# Substitutions in a minibinder against a flagellar operon protein

The target is a flagellar operon protein from Eubacteriales, or possibly one domain of it. Its binding site combines hydrophobic strand residues with neighboring helices and loops that carry charged side chains.

Target sequence: MQFADVLQKEADKAQSVQFSKHAVQRVRERGIEMTDGLLKDLNQAVSKAREKGARDVVIIGESGAFIVNVPHNVVVTTMSGTEMRENIFTNIDSAVLM

Starting binder sequence: SLFEFEFERLTEVVERLRAISRGDRAAFRREAERAREVIRGIERDIDEGRFSRRELFRLLLLAFDAMDIIGERGNAWEEEDRRRAAQ

This is the structural model for those sequences.
């Protein structure tokens, strides 16, 4: 691996969304496989949300909704459609389709 | 209104996704792509401030329903494919 490739991978890793302990547990409970592809799609969605100035975004995908606090770069939780109906997020200021 | 138009369109998408036969994977995939395009349009309208907060949440719930149906159908097909591969 060339030095430039290593620097790029570390820069990408530093910008990657982090998961709260709660979100990790929810991902496991739902059986969501956190592949490199899913993480890349999540990071791209968060980047879009950041570009438009969002603070609390719902990212909607086939695996469910991911609630992200953009300034802290943290996935707060993942939810099913049923859970989303029961827990209306009054702080959400943006949505991104993944 | 824009909200009523998008709400009705998204409701129809959800109904169509539910109605397509499990065996007709091609028809479902075509409808799933149409659903994604509708949702992307709504995402753009949200960005432009076109909806009240209540309207926003109602549209988001429908978008979530559509994506949930799409995801669950894909999971079911993966399970079917695994069963066939094991036979």
């Amino acid at each position: 691996m060339q030095f430039a490739d290593v620097l790029q991978k570390e820069a990408d890793k530093a910008q990657s969304v982090q998961f709260s302990k709660h979100a990790v547990q929810r991902v496991r409970e739902r059986g969501i496989e956190m592949t490199d592809g899913l993480l890349k799609d999540l990071n791209q969605a968060v980047s879009k949300a950041r570009e438009k100035g969002a603070r609390d975004v719902v990212i909607i995908g086939e695996s469910g909704a991911f609630i992200v606090n953009v300034p802290h770069n943290v996935v707060v939780t993942t939810m099913s459609g049923t859970e989303m109906r029961e827990n209306i997020f009054t702080n959400i200021d943006s949505a991104v389709l993944m | 209104s824009l909200f009523e138009f998008e709400f009705e369109r998204l409701t129809e998408v959800v109904e169509r996704l539910r109605a397509i036969s499990r065996g007709d994977r091609a028809a479902f995939r075509r409808e799933a792509e149409r659903a994604r395009e509708v949702i992307r349009g709504i995402e753009r309208d949200i960005d432009e401030g076109r909806f009240s907060r209540r309207e926003l949440f109602r549209l988001l719930l429908l978008a979530f329903d559509a994506m949930d149906i799409i995801g669950e159908r894909g999971n079911a097909w993966e399970e079917e494919d695994r069963r066939r591969a094991a036979q």

The 87-residue minibinder meets this site with helix 2 (positions 36 to 47 in the discussion below) and helix 3 (positions 53 to 74). All structures and binding outcomes here are computed by a model rather than measured. Each variant is compared with the parent sequence, the best design up to that point.

## D65→M and M67→K

Following D65→M and M67→K, the binder is predicted to bind far less tightly. In the parent, D65 forms a salt bridge with target R85, and M67 rests against target I60, G61, E62 and L97. The variant cannot be placed reliably. Losing the salt bridge may contribute, but the two effects cannot be separated, and the parent stays.

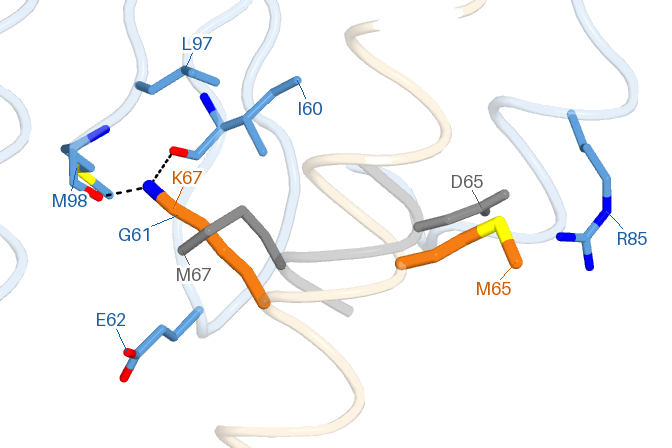
D65→M and M67→K near target I60, E62, R85 and L97, with old side chains gray, new ones orange and target residues blue. The close-ups each come from a single predicted structure, whose polar contacts are dashed; some don't hold up in repeat predictions, and the text doesn't count them.

## F64→L and I70→N

With F64→L and I70→N applied, predicted binding is greatly reduced. The parent's F64 ring lies against target G64, A65, M79, S80, G81 and M84, while I70 meets target E62. No dependable complex emerges, perhaps because leucine covers less surface than the ring. The pair is discarded.

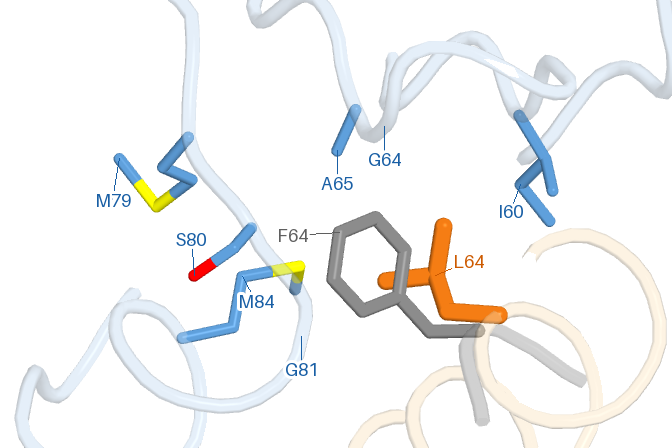
F64→L beside target A65, M79, G81 and M84.

## D65→W and M67→Q

If D65→W and M67→Q are introduced, the target is expected to find the binder a far looser partner. Tryptophan cannot replace the charge that pairs with target R85, and glutamine is more polar than the methionine beside target I60 and L97. Either could matter, but the variant's position is unresolved. Neither is kept.

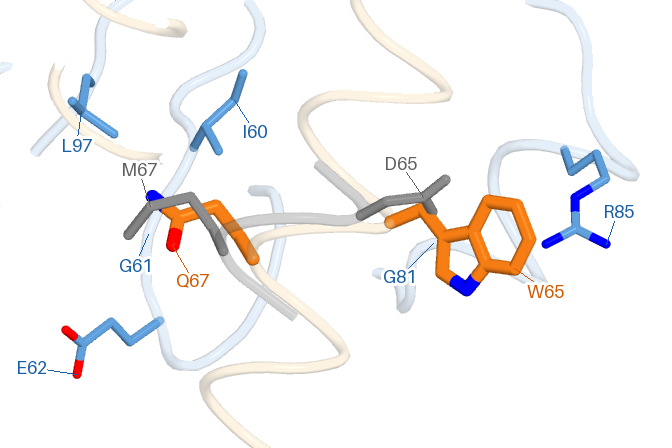
D65→W and M67→Q near target I60, E62, R85 and L97.

## L56→I and G71→N

L56→I and G71→N are predicted to make a much looser binder, so the parent stands. L56 only grazes target I92, as G71 does target E62, and the variant has no reliable placement. Such marginal contacts do not explain so large a loss.

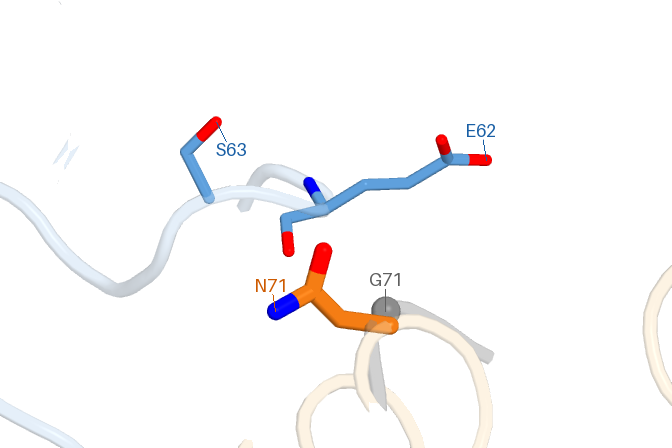
G71→N near target E62 and S63.

## E43→R and L61→Q

Following E43→R and L61→Q, modelled binding is far weaker, and the variant is dropped. In the parent, E43 touches target V96 and hydrogen-bonds to the backbone of target L97, while L61 leans on target M84 and R85. The new contacts are uncertain, but arginine may be unwelcome near the positive charges of target K48 and K52.

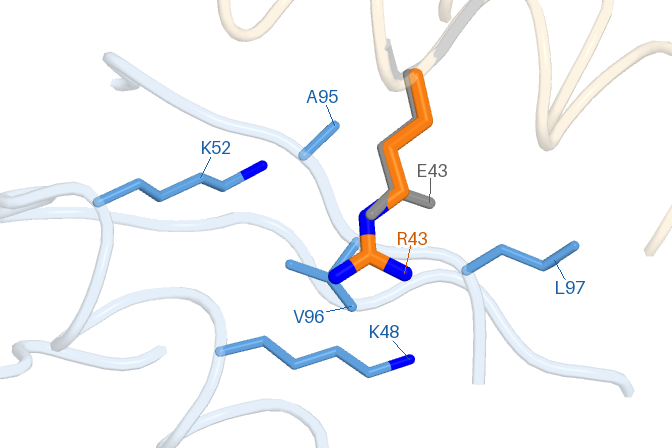
E43→R, laid onto the parent's pose, near target K48, K52, V96 and L97.

## E43→Q and D65→L

With E43→Q and D65→L applied, computed binding falls sharply, and no convincing arrangement is found. Glutamine could in principle preserve the hydrogen bond to target L97, whereas leucine cannot form a salt bridge with target R85. Suspicion therefore falls on D65→L, though it is not tested alone. The parent is retained.

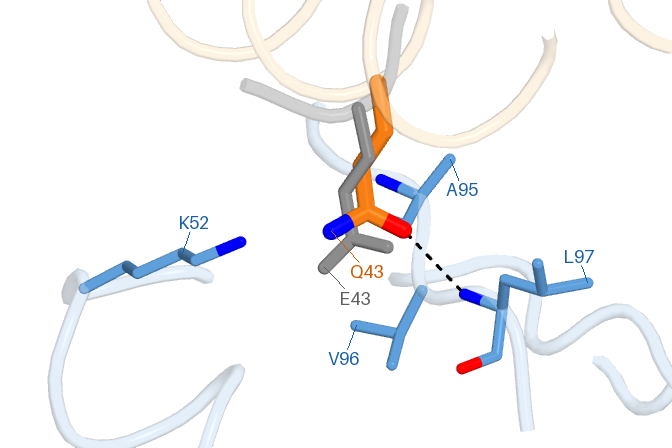
E43→Q beside target K52, A95, V96 and L97.

## R36→H and F57→E

If R36→H and F57→E are engineered in, the binder is predicted to be an essentially unchanged partner. H36 keeps the contact with target L97 but loses the salt bridge to target E62. E57 touches target I88, where F57 met target F89 and I92. Meanwhile, binder E43 gains salt bridges to target K48 and K52, which may offset the losses. The parent remains in place.

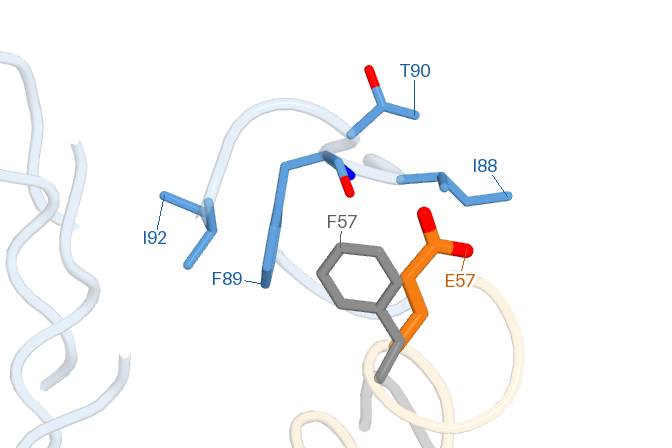
F57→E beside target I88, F89, T90 and I92.

## E43→Q and F64→Y

E43→Q and F64→Y are predicted to make a far tighter binder, and this variant becomes the parent sequence. Q43 still touches target V96 and now hydrogen-bonds to the backbone of both target A95 and L97. Unlike a carboxylate, an amide can donate as well as accept hydrogen bonds, which suits an exposed strand backbone.

Y64 keeps most of the ring's packing, reaches target I60, and adds hydrogen bonds to target R30 and the backbone of target G81. Binder L60 also gains contact with target I60, and binder A63 meets target L97 as binder R36 leaves it. Both substitutions plausibly help, but their shares are unknown.

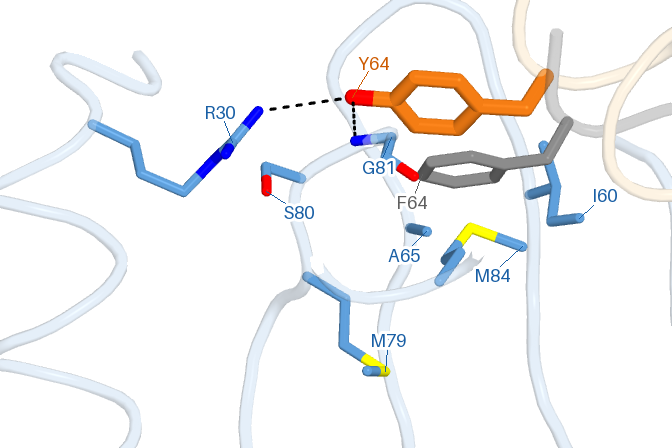
F64→Y among target R30, I60, A65, G81 and M84.

## R53→E and L61→F

Following R53→E and L61→F, the binder is expected to hold the target far less tightly. R53 hydrogen-bonds to the backbone of target F89 and I92, whereas E53 merely brushes that loop, probably because glutamate cannot donate to backbone carbonyls. F61 retains target M84 but loses target R85, and binder F57 loses its contact with target I88. The pair is rejected.

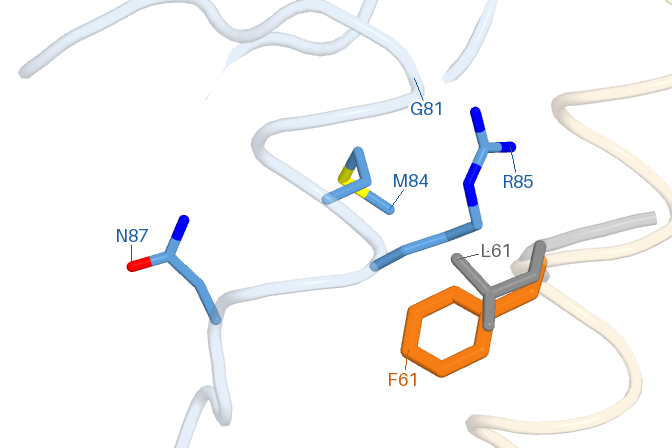
L61→F near target G81, M84, R85 and N87.

## Q43→R and D65→N

With Q43→R and D65→N applied, modelled binding is much reduced, and the parent stays. The variant gives up both the amide that bonds to target A95 and L97 and the charge facing target R85. Either loss might explain why it finds no trustworthy position.

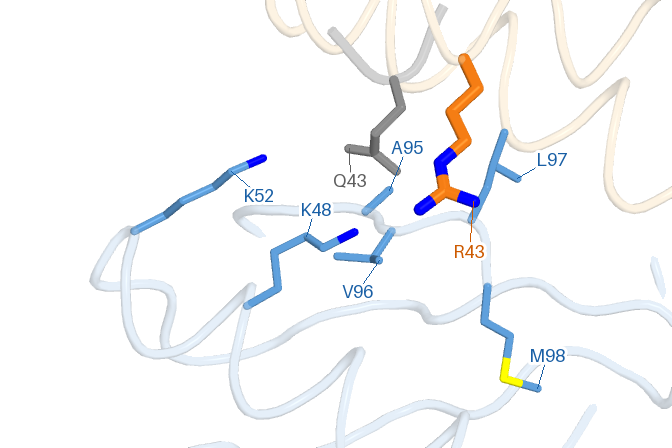
Q43→R near target K48, K52, A95 and L97.

## R53→L and Y64→R

If R53→L and Y64→R are introduced, the predicted result is a far looser partner. Leucine cannot make arginine's hydrogen bonds to target F89 and I92, and R64 would bring a charge to the largely nonpolar patch around target I60, A65 and M84. With no clear binding geometry, these reasons remain inferences. Neither substitution is kept.

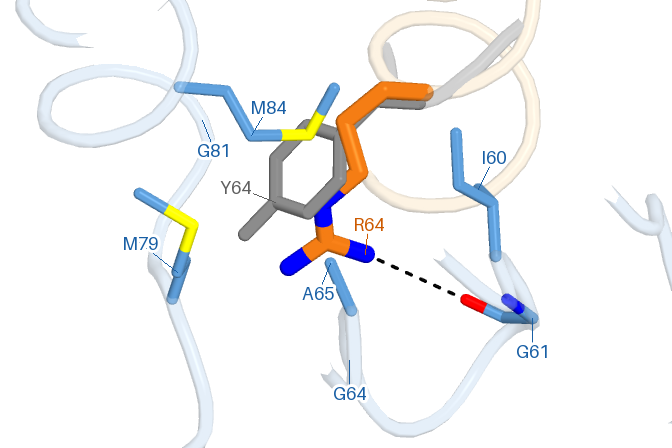
Y64→R among target I60, A65, M79 and M84.

## Q43→E and G74→L

Q43→E and G74→L are expected to make a much looser binder, and both are set aside. E43 gains a salt bridge to target K52 but loses the hydrogen bond to target A95. L74 skims target E62, where glycine had no steady contact. Binder A63, Y64 and M67 each lose some packing, although binder R36 regains target L97. This suggests that backbone pairing is worth more than charge at position 43, but L74 may share the blame.

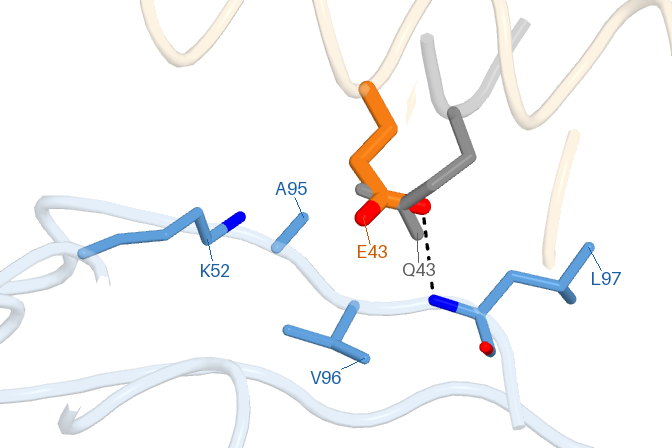
Q43→E beside target K52, A95, V96 and L97.

## F57→A and L60→R

Following F57→A and L60→R, computed binding is far weaker, and the parent is unchanged. F57 ordinarily contacts target I88, and L60 sits against target I60 and A95. The variant's placement is uncertain, but removing a ring while pushing a charge into hydrophobic surface is a plausible cause.

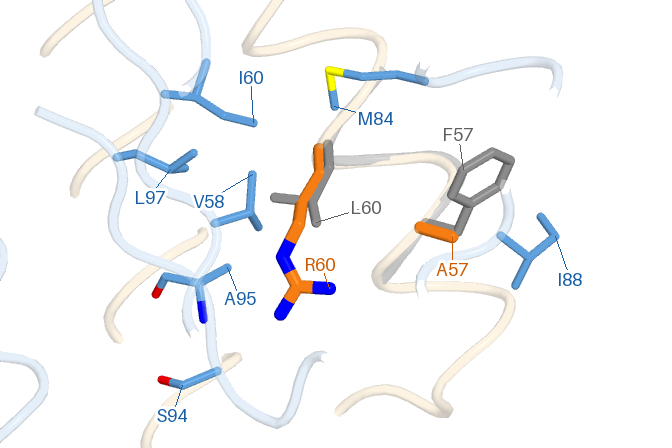
F57→A and L60→R, laid onto the parent's pose, near target V58, I60, I88 and A95.

## R36→H and Q43→W

With R36→H and Q43→W applied, predicted binding drops steeply, and no credible complex forms. The substitutions remove the arginine paired with target E62 and the amide paired with target A95 and L97. Since H36 is tolerated in an earlier variant, the bulky tryptophan is the likelier cause. The variant is discarded.

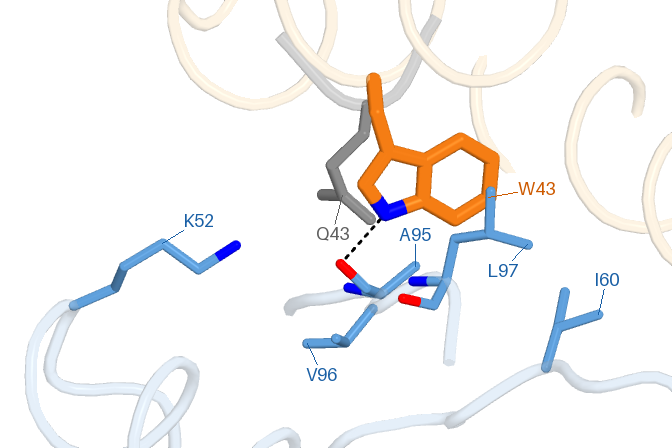
Q43→W near target K52, A95, V96 and L97.

## Y64→F and D65→P

If Y64→F and D65→P are engineered in, the target is predicted to find a much looser partner. F64 preserves the ring's packing but loses the hydrogen bonds to target R30 and G81. P65 abandons the salt bridge to target R85 and may distort helix 3. Binder M67 also loses target L97, while binder D47 gains a salt bridge to target K48. The parent stands.

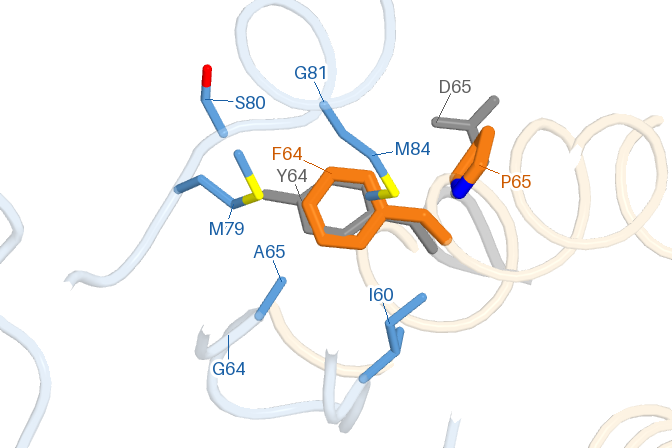
Y64→F and D65→P near target I60, A65, G81 and M84.

## D47→Q and M67→S

D47→Q and M67→S give a far looser binder in the model and are not kept. Glutamine removes the charge paired with target K52, and serine is probably too short to span target I60, G61, E62 and L97 as methionine does. The variant's own contacts cannot be assigned with confidence.

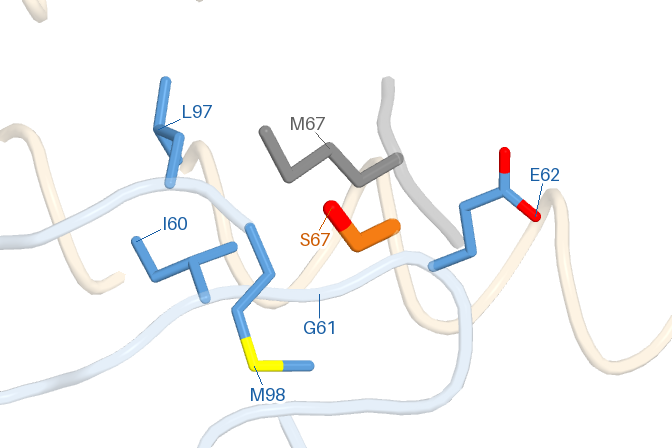
M67→S near target I60, G61, E62 and L97.

## L61→Q and M67→K

Following L61→Q and M67→K, the binder is predicted to bind more tightly, and the variant becomes the parent sequence. Q61 keeps leucine's packing against target M84 and R85 and adds hydrogen bonds to their backbone. K67 still lies along target I60, G61 and E62, trading contact with target L97 for a hydrogen bond to the backbone of target M98. Binder F57 shifts from target I88 to N87, and binder L60 gains target F89.

Each substitution appears earlier in a variant with much weaker predicted binding, alongside E43→R or D65→M. Those companions may have caused the losses, or Q43 and Y64 may provide a more favorable setting. A poor pair does not rule out each of its members.

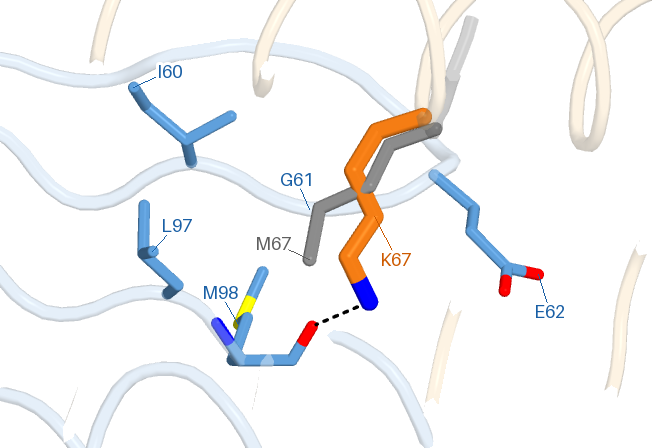
M67→K beside target I60, G61, E62, L97 and M98.

## R53→V and I70→V

With R53→V and I70→V applied, expected binding is greatly reduced, and the parent is retained. R53 hydrogen-bonds to the backbone of target T90 and I92, whereas V53 only grazes target I88. The shorter V70 scarcely reaches target E62. Packing shifts around binder I46, F57 and L60, and binder Q61 loses its hydrogen bond to target R85. Releasing the target loop probably contributes, though V70 may too.

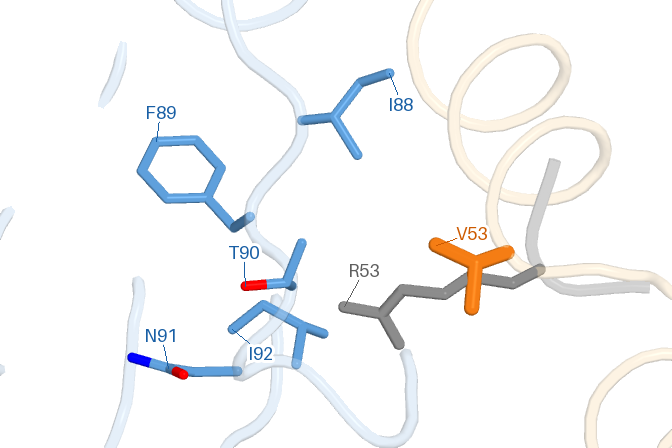
R53→V near target I88, F89, T90 and I92.

## The design with E43→Q, L61→Q, F64→Y and M67→K

The best design carries these four substitutions. It has a confidently modelled interface and is predicted to bind far more tightly than the starting binder.

Final sequence: SLFEFEFERLTEVVERLRAISRGDRAAFRREAERAREVIRGIQRDIDEGRFSRRELFRLLQLAYDAKDIIGERGNAWEEEDRRRAAQ

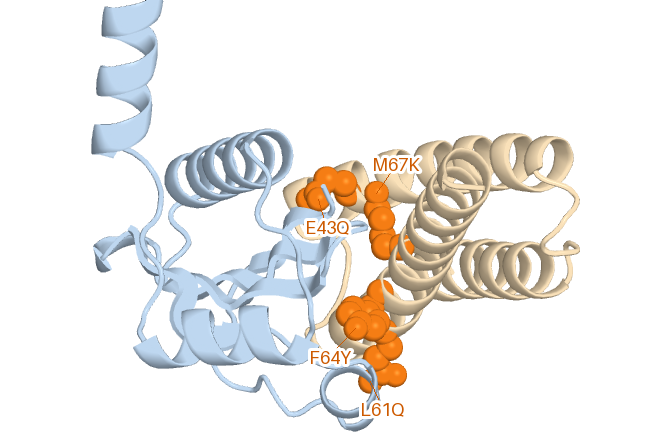
The final complex, with the target pale blue, the binder pale orange and the substituted side chains as orange spheres.

The predictions favor side chains that pack against this target while hydrogen-bonding to its backbone. On the binder, that means glutamine at 43 for target A95 and L97, glutamine at 61 for target M84 and R85, tyrosine at 64 for target G81, and lysine at 67 for target M98. Binder I39, L60 and A63 supply nonpolar cover around target I60, A95 and L97.

They also favor keeping binder R53 against the target loop and binder D65 opposite target R85, since every variant replacing either fares much worse. Binder D47 and I70 appear worth preserving, while R36 and F57 tolerate one joint replacement. The changes to avoid are arginine or tryptophan at 43, arginine at 60, loss of the ring at 64, and a short side chain at 67. Because all substitutions come in pairs, each of these single-position preferences remains an inference.